The target is dual specificity protein phosphatase 22-B-like isoform X2, from Aphidini.

Target sequence: MDKVIPGLFIGSFRDSKDFAQLESNQITHIISILDAPKKIYQDKKYLCIEAIDSPEQNLIQYFQTCNDFIHKARLKNQNVLIHCLAGMSRSVTIAAAYIMSATTIKLKHVLRLLKACRSISSPNEGFNKQLQYYECNYLLEVGVHHRKKEQD

Starting binder sequence: DLELAFYKIYLKFMSFGPGVNKMFKRWEKVFKKNKKALKRFLKLFKENKPTTPEEADKLFEEALKN

This is the structural model for those sequences.
Amino acid sequence: MDKVIPGLFIGSFRDSKDFAQLESNQITHIISILDAPKKIYQDKKYLCIEAIDSPEQNLIQYFQTCNDFIHKARLKNQNVLIHCLAGMSRSVTIAAAYIMSATTIKLKHVLRLLKACRSISSPNEGFNKQLQYYECNYLLEVGVHHRKKEQD
Amino acid sequence: DLELAFYKIYLKFMSFGPGVNKMFKRWEKVFKKNKKALKRFLKLFKENKPTTPEEADKLFEEALKN
Repeated sequence: MDKVIPGLFIGSFRDSKDFAQLESNQITHIISILDAPKKIYQDKKYLCIEAIDSPEQNLIQYFQTCNDFIHKARLKNQNVLIHCLAGMSRSVTIAAAYIMSATTIKLKHVLRLLKACRSISSPNEGFNKQLQYYECNYLLEVGVHHRKKEQD
Repeated sequence: DLELAFYKIYLKFMSFGPGVNKMFKRWEKVFKKNKKALKRFLKLFKENKPTTPEEADKLFEEALKN
């Protein structure tokens, strides 16, 4: 699994089952994005999302829920793993949405940062369109969702 | 790649709280117009290895003076 920001990791399904990696990286929270996600470890807090790696799959509907799950953990200095099957498309998409929501960094720079941290990072074309839509319609018009929470 | 190095610094400090976003937005605006200051800032950052946003902001101001 790869650390992309303090307290946030991206990985594969194999990484999510790898107890040694989970312990060495102090993972306490897991977002599992699979077609049939399951809670594996009872001592970890899970957010399970049923989704496939397809351009037609709607991920934007999960951005706010995932953002809240990640942000709450990180504010308590707890570590979150976001995983899908390969750690290439679904998990990278959710991580990108969070980083854009928690910072002022634009999507194109966020994707470059994720690629530098995990070289296989490649959201499918539908997920890239959903990320662009999220940037233009949720972050620029309404203001930064988590930046507003920082004031509260 | 100067931009990538800058955004890596931003992500390093994002856990220090909400004031970090405002600070980095101000820095980003300046560095878009002044690449020489950006290069000086990155050099100062590597040399001083600041551990707090306040220390890093002092290096930003130092990078502007020249």

Every structure and outcome described here reflects how a computer model sees the interface, and none comes from an experiment.

## Variant 1: Leu11Met

Leu11 lies in the binder's first helix. The model cannot place the starting design reliably on the target, so this residue has no known partners. Once Leu11Met is introduced, the binder is predicted to be neither tighter nor weaker. Its placement remains uncertain, and a swap between two similarly sized hydrophobic side chains may simply change too little. The starting sequence stays as the working design.

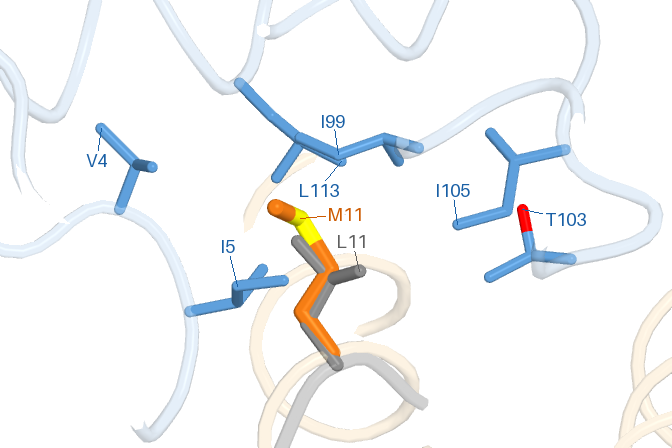
Leu11Met, with the old side chain in gray, the new one in orange and target residues, including Ile5, Ile105 and Leu113, in blue. These views use one predicted model apiece and draw its polar contacts as dashes; the description keeps to bonds found in a majority of the models.

## Variant 2: Lys25Leu

This mutation removes a positive charge from the binder's second helix, where Lys25 has no contacts that can be trusted. Predicted binding with Lys25Leu holds about level. The added hydrophobic surface does not settle the binder onto the target, and the mutation is dropped.

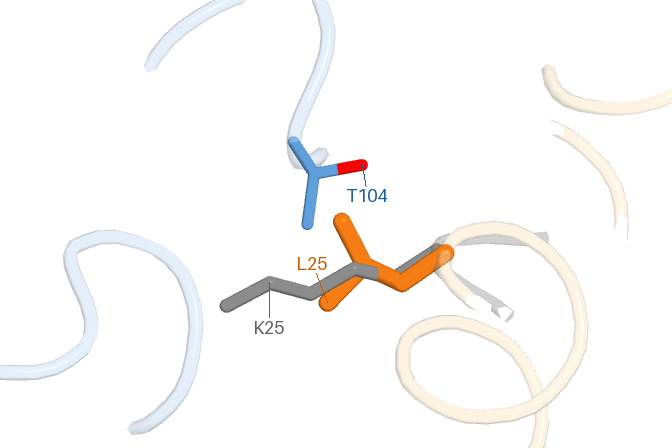
Lys25Leu, shown with target Thr104.

## Variant 3: Leu11Arg

Binder Leu11, still without defined partners, is exchanged for a long, positively charged side chain. Under Leu11Arg, modelled affinity for the target goes down. There is no dependable structure to explain why, although the contrast with methionine suggests that this position prefers hydrophobic character to charge. Leucine stays.

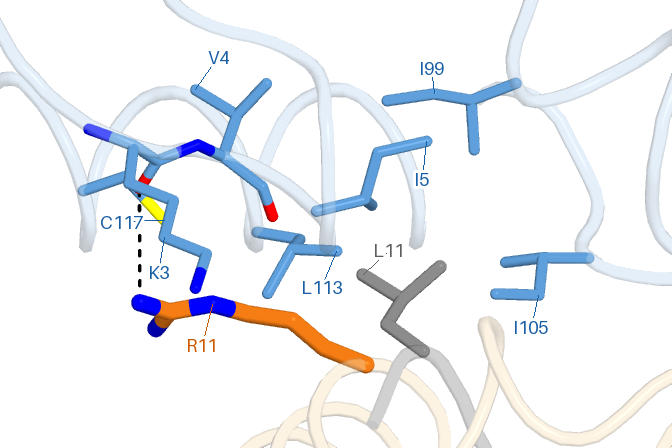
Leu11Arg, shown with target residues including Val4, Ile5, Ile99, Ile105 and Leu113.

## Variant 4: Met14Leu

Met14 sits near the end of the binder's first helix, and its contacts are likewise unresolved. The computed effect of Met14Leu is roughly neutral for binding. Leucine is branched and less flexible than methionine, but neither yields a convincing complex, so the working design is unchanged.

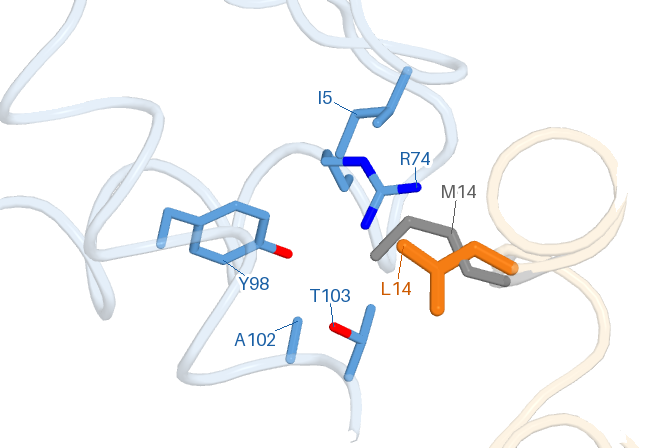
Met14Leu, shown with target Ile5, Arg74, Tyr98, Ala102 and Thr103.

## Variant 5: Ser15Asp

Ser15 is a small, uncharged residue in the loop after the binder's first helix, with no established partner. In this binder, Ser15Asp greatly boosts predicted binding. The model now places the binder with confidence, and Asp15 forms a salt bridge with target Arg74.

A carboxylate complements the positive guanidinium group of arginine in both charge and hydrogen bonding. This pairing probably acts as an anchor, favoring one arrangement of the two proteins over the alternatives. Ser15Asp enters the working design.

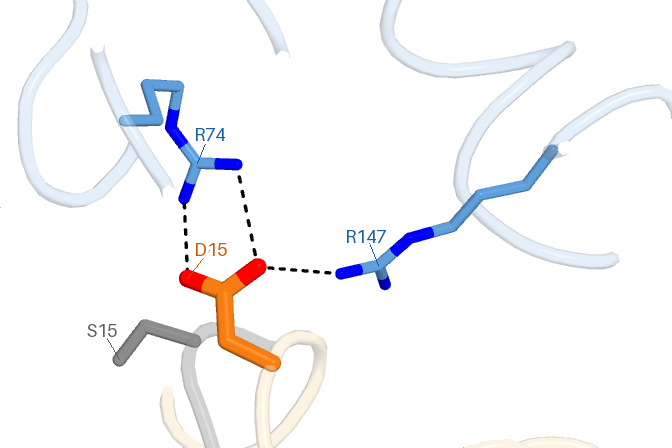
Ser15Asp, shown with target Arg74 and Arg147.

## Variant 6: Tyr10Lys

In the working design, Tyr10 of the first helix rests against Thr103 and Ile105 in a target loop. It also makes hydrogen bonds to target Thr104, including one to the backbone. Once Tyr10Lys is introduced, the binder is expected to be much weaker, and the model loses its clear placement.

Tyrosine offers a broad ring for packing and a polar group held in a definite position. A flexible, charged lysine probably cannot reproduce that combination, even with Asp15 still present. Tyr10 is retained.

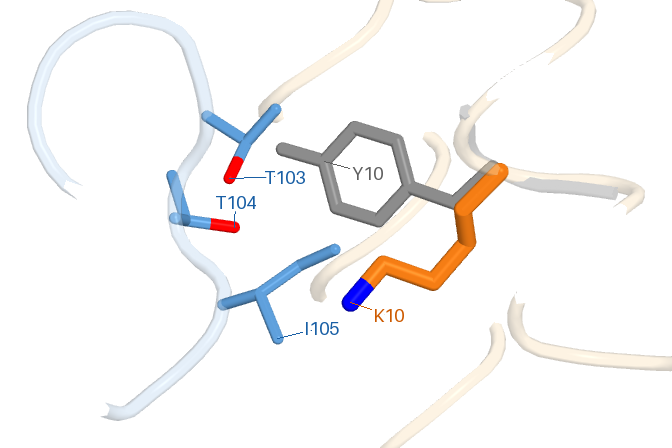
Tyr10Lys, with the variant laid onto the earlier design's pose beside target Thr103, Thr104 and Ile105.

## Variant 7: Asp15Tyr

Binder Asp15, the salt-bridge partner of target Arg74, is replaced by a large aromatic residue. Modelled binding with Asp15Tyr worsens sharply, and the complex becomes uncertain again. Tyrosine can stack against arginine in some settings, but it has no negative charge to offer. Losing that charge is the likely cause, perhaps compounded by the added bulk. The working design keeps aspartate.

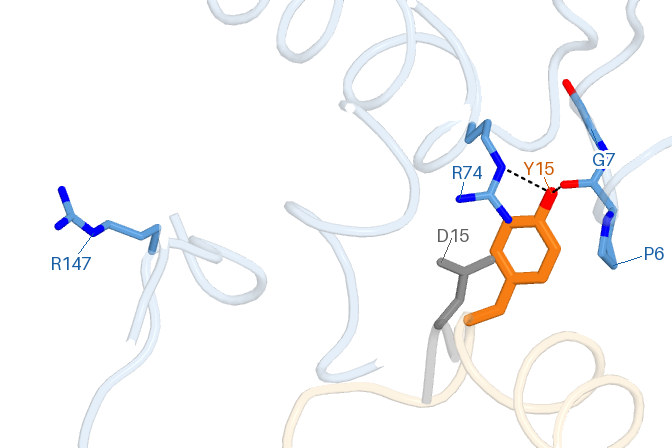
Asp15Tyr, shown with target Pro6, Gly7, Arg74 and Arg147.

## Variant 8: Leu11Ile

With the binder positioned, Leu11 lies against a hydrophobic cluster made of target Ile5, Ile105 and Leu113. Under Leu11Ile, predicted affinity for the target goes up. Ile11 touches the same residues, so the list of partners does not explain the gain.

Isoleucine branches closer to the backbone than leucine does, and that shape may fit the cluster more snugly. The nonpolar surroundings would also account for the earlier result with arginine, though that variant lacked Asp15. Leu11Ile joins Ser15Asp in the working design.

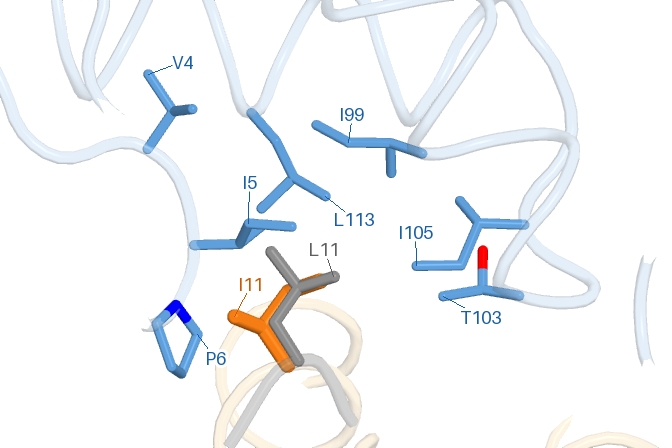
Leu11Ile, shown with target residues including Ile5, Ile99, Ile105 and Leu113.

## Variant 9: Tyr7Ile

One helical turn before Ile11, binder Tyr7 lies across target Ile105, His109 and Leu113. The predicted effect of Tyr7Ile is strongly unfavorable for binding. Ile7 still meets Ile105 and His109, but it no longer reaches Leu113.

The shorter side chain covers less surface and has no polar tip to offer the histidine. Hydrophobic character alone appears insufficient at this position, and Tyr7 stays.

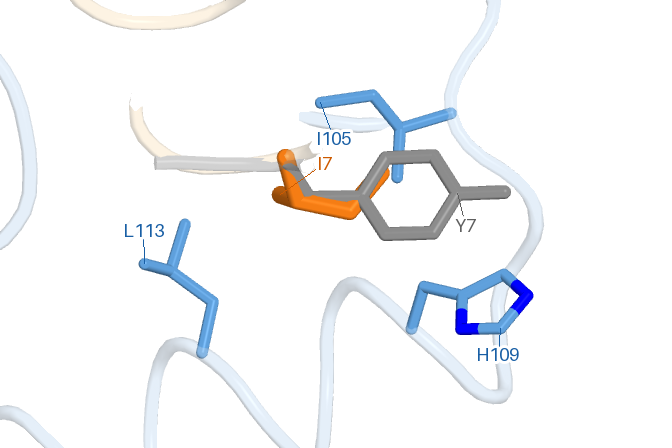
Tyr7Ile, shown with target Ile105, His109 and Leu113.

## Variant 10: Lys8Gln

Lys8, in the binder's first helix, only grazes target Leu113. In this binder, Lys8Gln boosts computed binding. Gln8 brushes both Leu113 and Ala116, but such light contact hardly accounts for the improvement.

One possibility is that a neutral side chain sits more comfortably than lysine beside a target helix that presents hydrophobic residues and the positive Arg112. Lys8Gln is carried forward along with Leu11Ile and Ser15Asp.

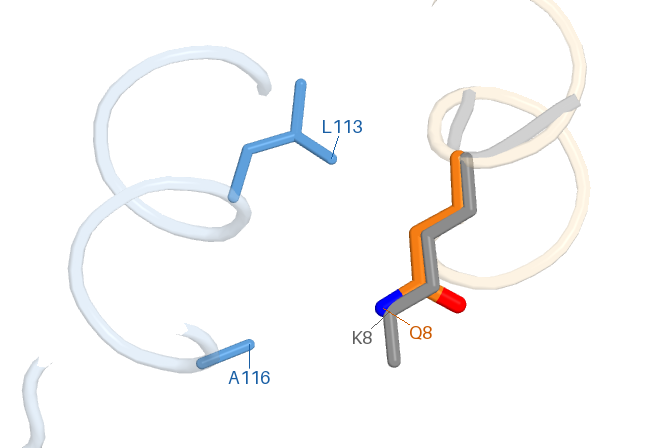
Lys8Gln, shown with target Leu113 and Ala116.

## Variant 11: Asp15Ser

This mutation returns binder position 15, currently paired with target Arg74, to its original serine while keeping Gln8 and Ile11. Once Asp15Ser is introduced, the binder becomes far weaker in the prediction. The salt bridge disappears, leaving Ser15 in only faint contact with Arg74.

Binder Gln8 now packs against target Leu113, but this does not make up the loss. The reversal isolates the contribution of aspartate and suggests that the improved helix still depends on the charge pair. Asp15 remains in the working design.

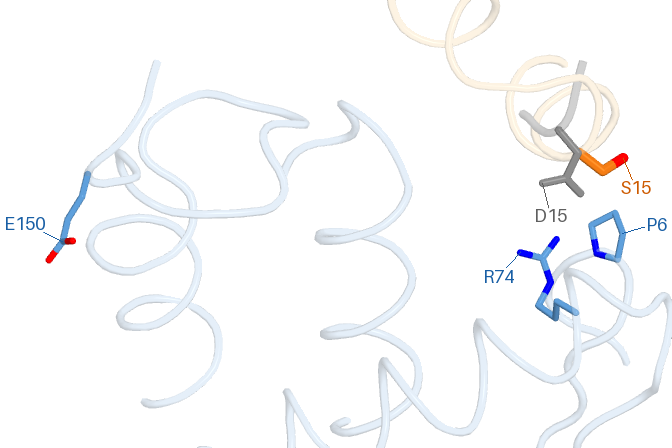
Asp15Ser, shown with target Pro6, Arg74 and Glu150.

## Variant 12: Tyr7Phe

In the current working design, binder Tyr7 both packs against target Ile105, His109 and Leu113 and forms a hydrogen bond with His109. Phenylalanine keeps the ring and removes only the hydroxyl. Predicted binding with Tyr7Phe worsens greatly.

Phe7 preserves all the packing partners but loses the hydrogen bond, which points to the hydroxyl as an important part of this contact. Taken with Tyr7Ile, the result suggests that the site needs a side chain that both spans the patch and ends in a polar group. Tyrosine is kept.

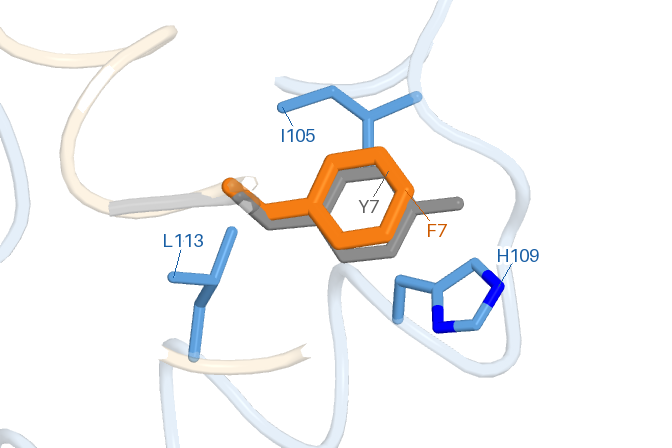
Tyr7Phe, shown with target Ile105, His109 and Leu113.

## Variant 13: Glu3His

Near the start of the binder's first helix, Glu3 forms a salt bridge with target Arg112. Under Glu3His, expected affinity for the target goes down. His3 makes only glancing contact with His109 and Arg112, and a mostly neutral imidazole is unlikely to replace the attraction of a carboxylate.

The penalty is smaller than those seen at position 15, possibly because binder Asp1 can also pair with Arg112. The working design keeps Glu3.

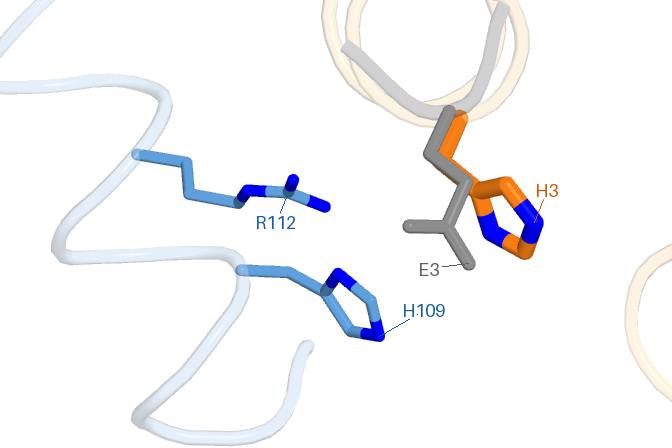
Glu3His, shown with target His109 and Arg112.

## Variant 14: Lys25Glu

Lys25, on the binder's second helix, just reaches target Thr104, and this mutation reverses its charge. The modelled effect of Lys25Glu is about neutral for binding. Glu25 packs against Thr104, yet the closer contact brings no clear benefit.

Threonine has no charge to favor either residue. Since leucine also made little difference in the starting design, position 25 seems peripheral. The mutation is not adopted.

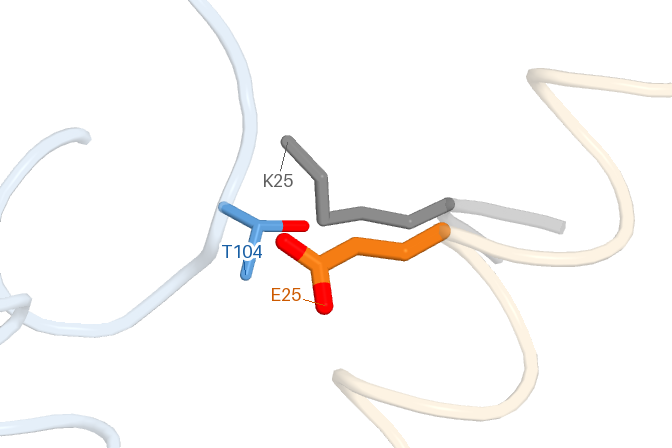
Lys25Glu, shown with target Thr104.

## Variant 15: Leu4Phe

Leu4, in the binder's first helix, nestles against Arg112, Leu113 and Ala116 on a target helix. In this binder, Leu4Phe markedly reduces predicted binding. Phe4 touches the same residues, but the neighboring Glu3 loses its salt bridge with Arg112. Farther away, binder Pro18 gains a contact with target Glu150.

These changes suggest that the larger, rigid ring shifts the binder or displaces Arg112. A mutation can thus keep its own partners while disturbing those of a neighbor. Leu4 stays.

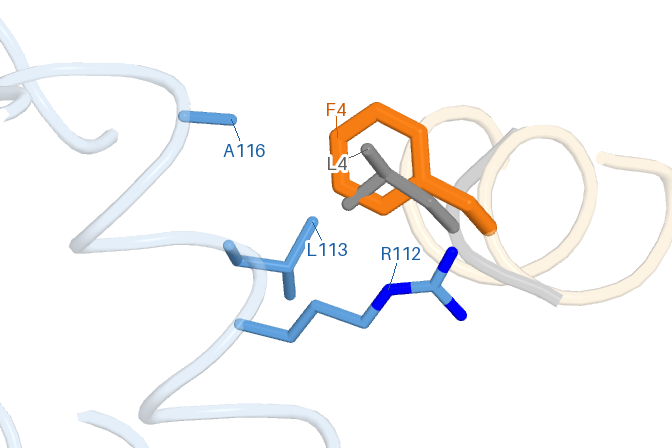
Leu4Phe, shown with target Arg112, Leu113 and Ala116.

## Variant 16: Asp15Leu

Leucine resembles aspartate in outline but is nonpolar, and here it replaces the binder's salt-bridge partner for target Arg74. Once Asp15Leu is introduced, the binder is computed to be much weaker. Leu15 packs against Arg74 without any charge pairing.

Serine, tyrosine and leucine differ widely in size and polarity, yet all fall far short of aspartate. The missing negative charge is the simplest shared explanation, and Asp15 is retained.

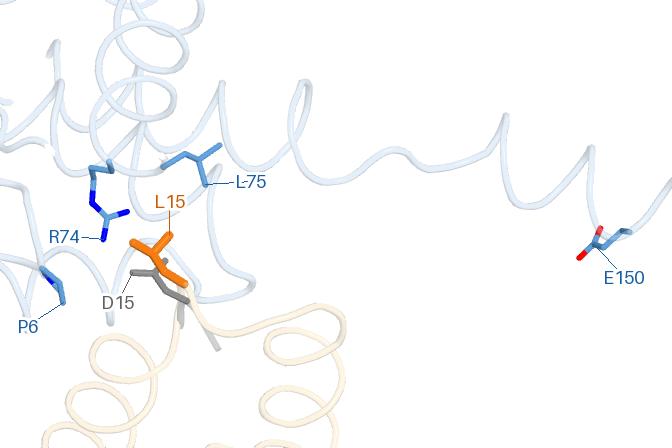
Asp15Leu, shown with target Pro6, Arg74, Leu75 and Glu150.

## The resulting design and the target's preferences

The best design overall carries Lys8Gln, Leu11Ile and Ser15Asp. It has a confidently modelled interface and is predicted to bind far better than the starting sequence.

Final binder sequence: DLELAFYQIYIKFMDFGPGVNKMFKRWEKVFKKNKKALKRFLKLFKENKPTTPEEADKLFEEALKN

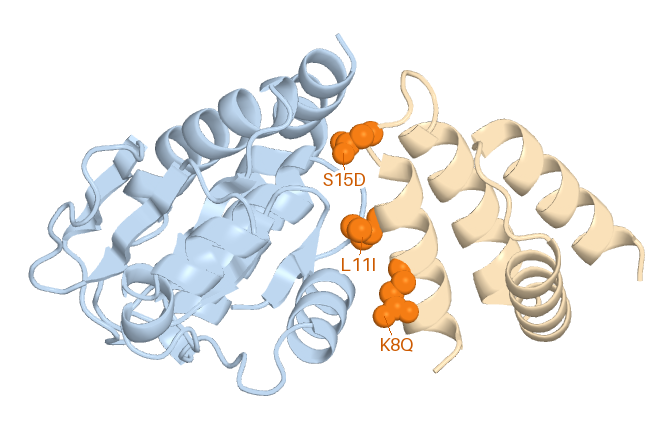
The whole final complex, with the target in pale blue, the binder in pale orange and the side chains that differ from the start as orange spheres.

The predictions favor a binder helix that covers the target's hydrophobic patch around Ile5, Ile105 and Leu113, with acidic residues at both ends. At one end, binder Asp15 pairs with target Arg74. At the other, Asp1 and Glu3 pair with Arg112, although only Glu3 was varied.

Between these anchors, the model prefers aliphatic side chains of moderate size: leucine at binder position 4 and isoleucine at position 11. It favors tyrosine at positions 7 and 10, where ring packing combines with hydrogen bonds to target His109 and Thr104, respectively. At the edge, neutral glutamine does better than lysine at position 8. Binder Met14 rests on target Ile5 and Thr103, and Asn21 on Thr104, but their best side chains remain undetermined. Position 25 appears tolerant.

The changes to avoid, according to the predictions, are removing the negative charge at binder position 15 or 3, placing a positive charge at 10 or 11, enlarging Leu4 to an aromatic ring, and replacing Tyr7 with a purely hydrophobic residue.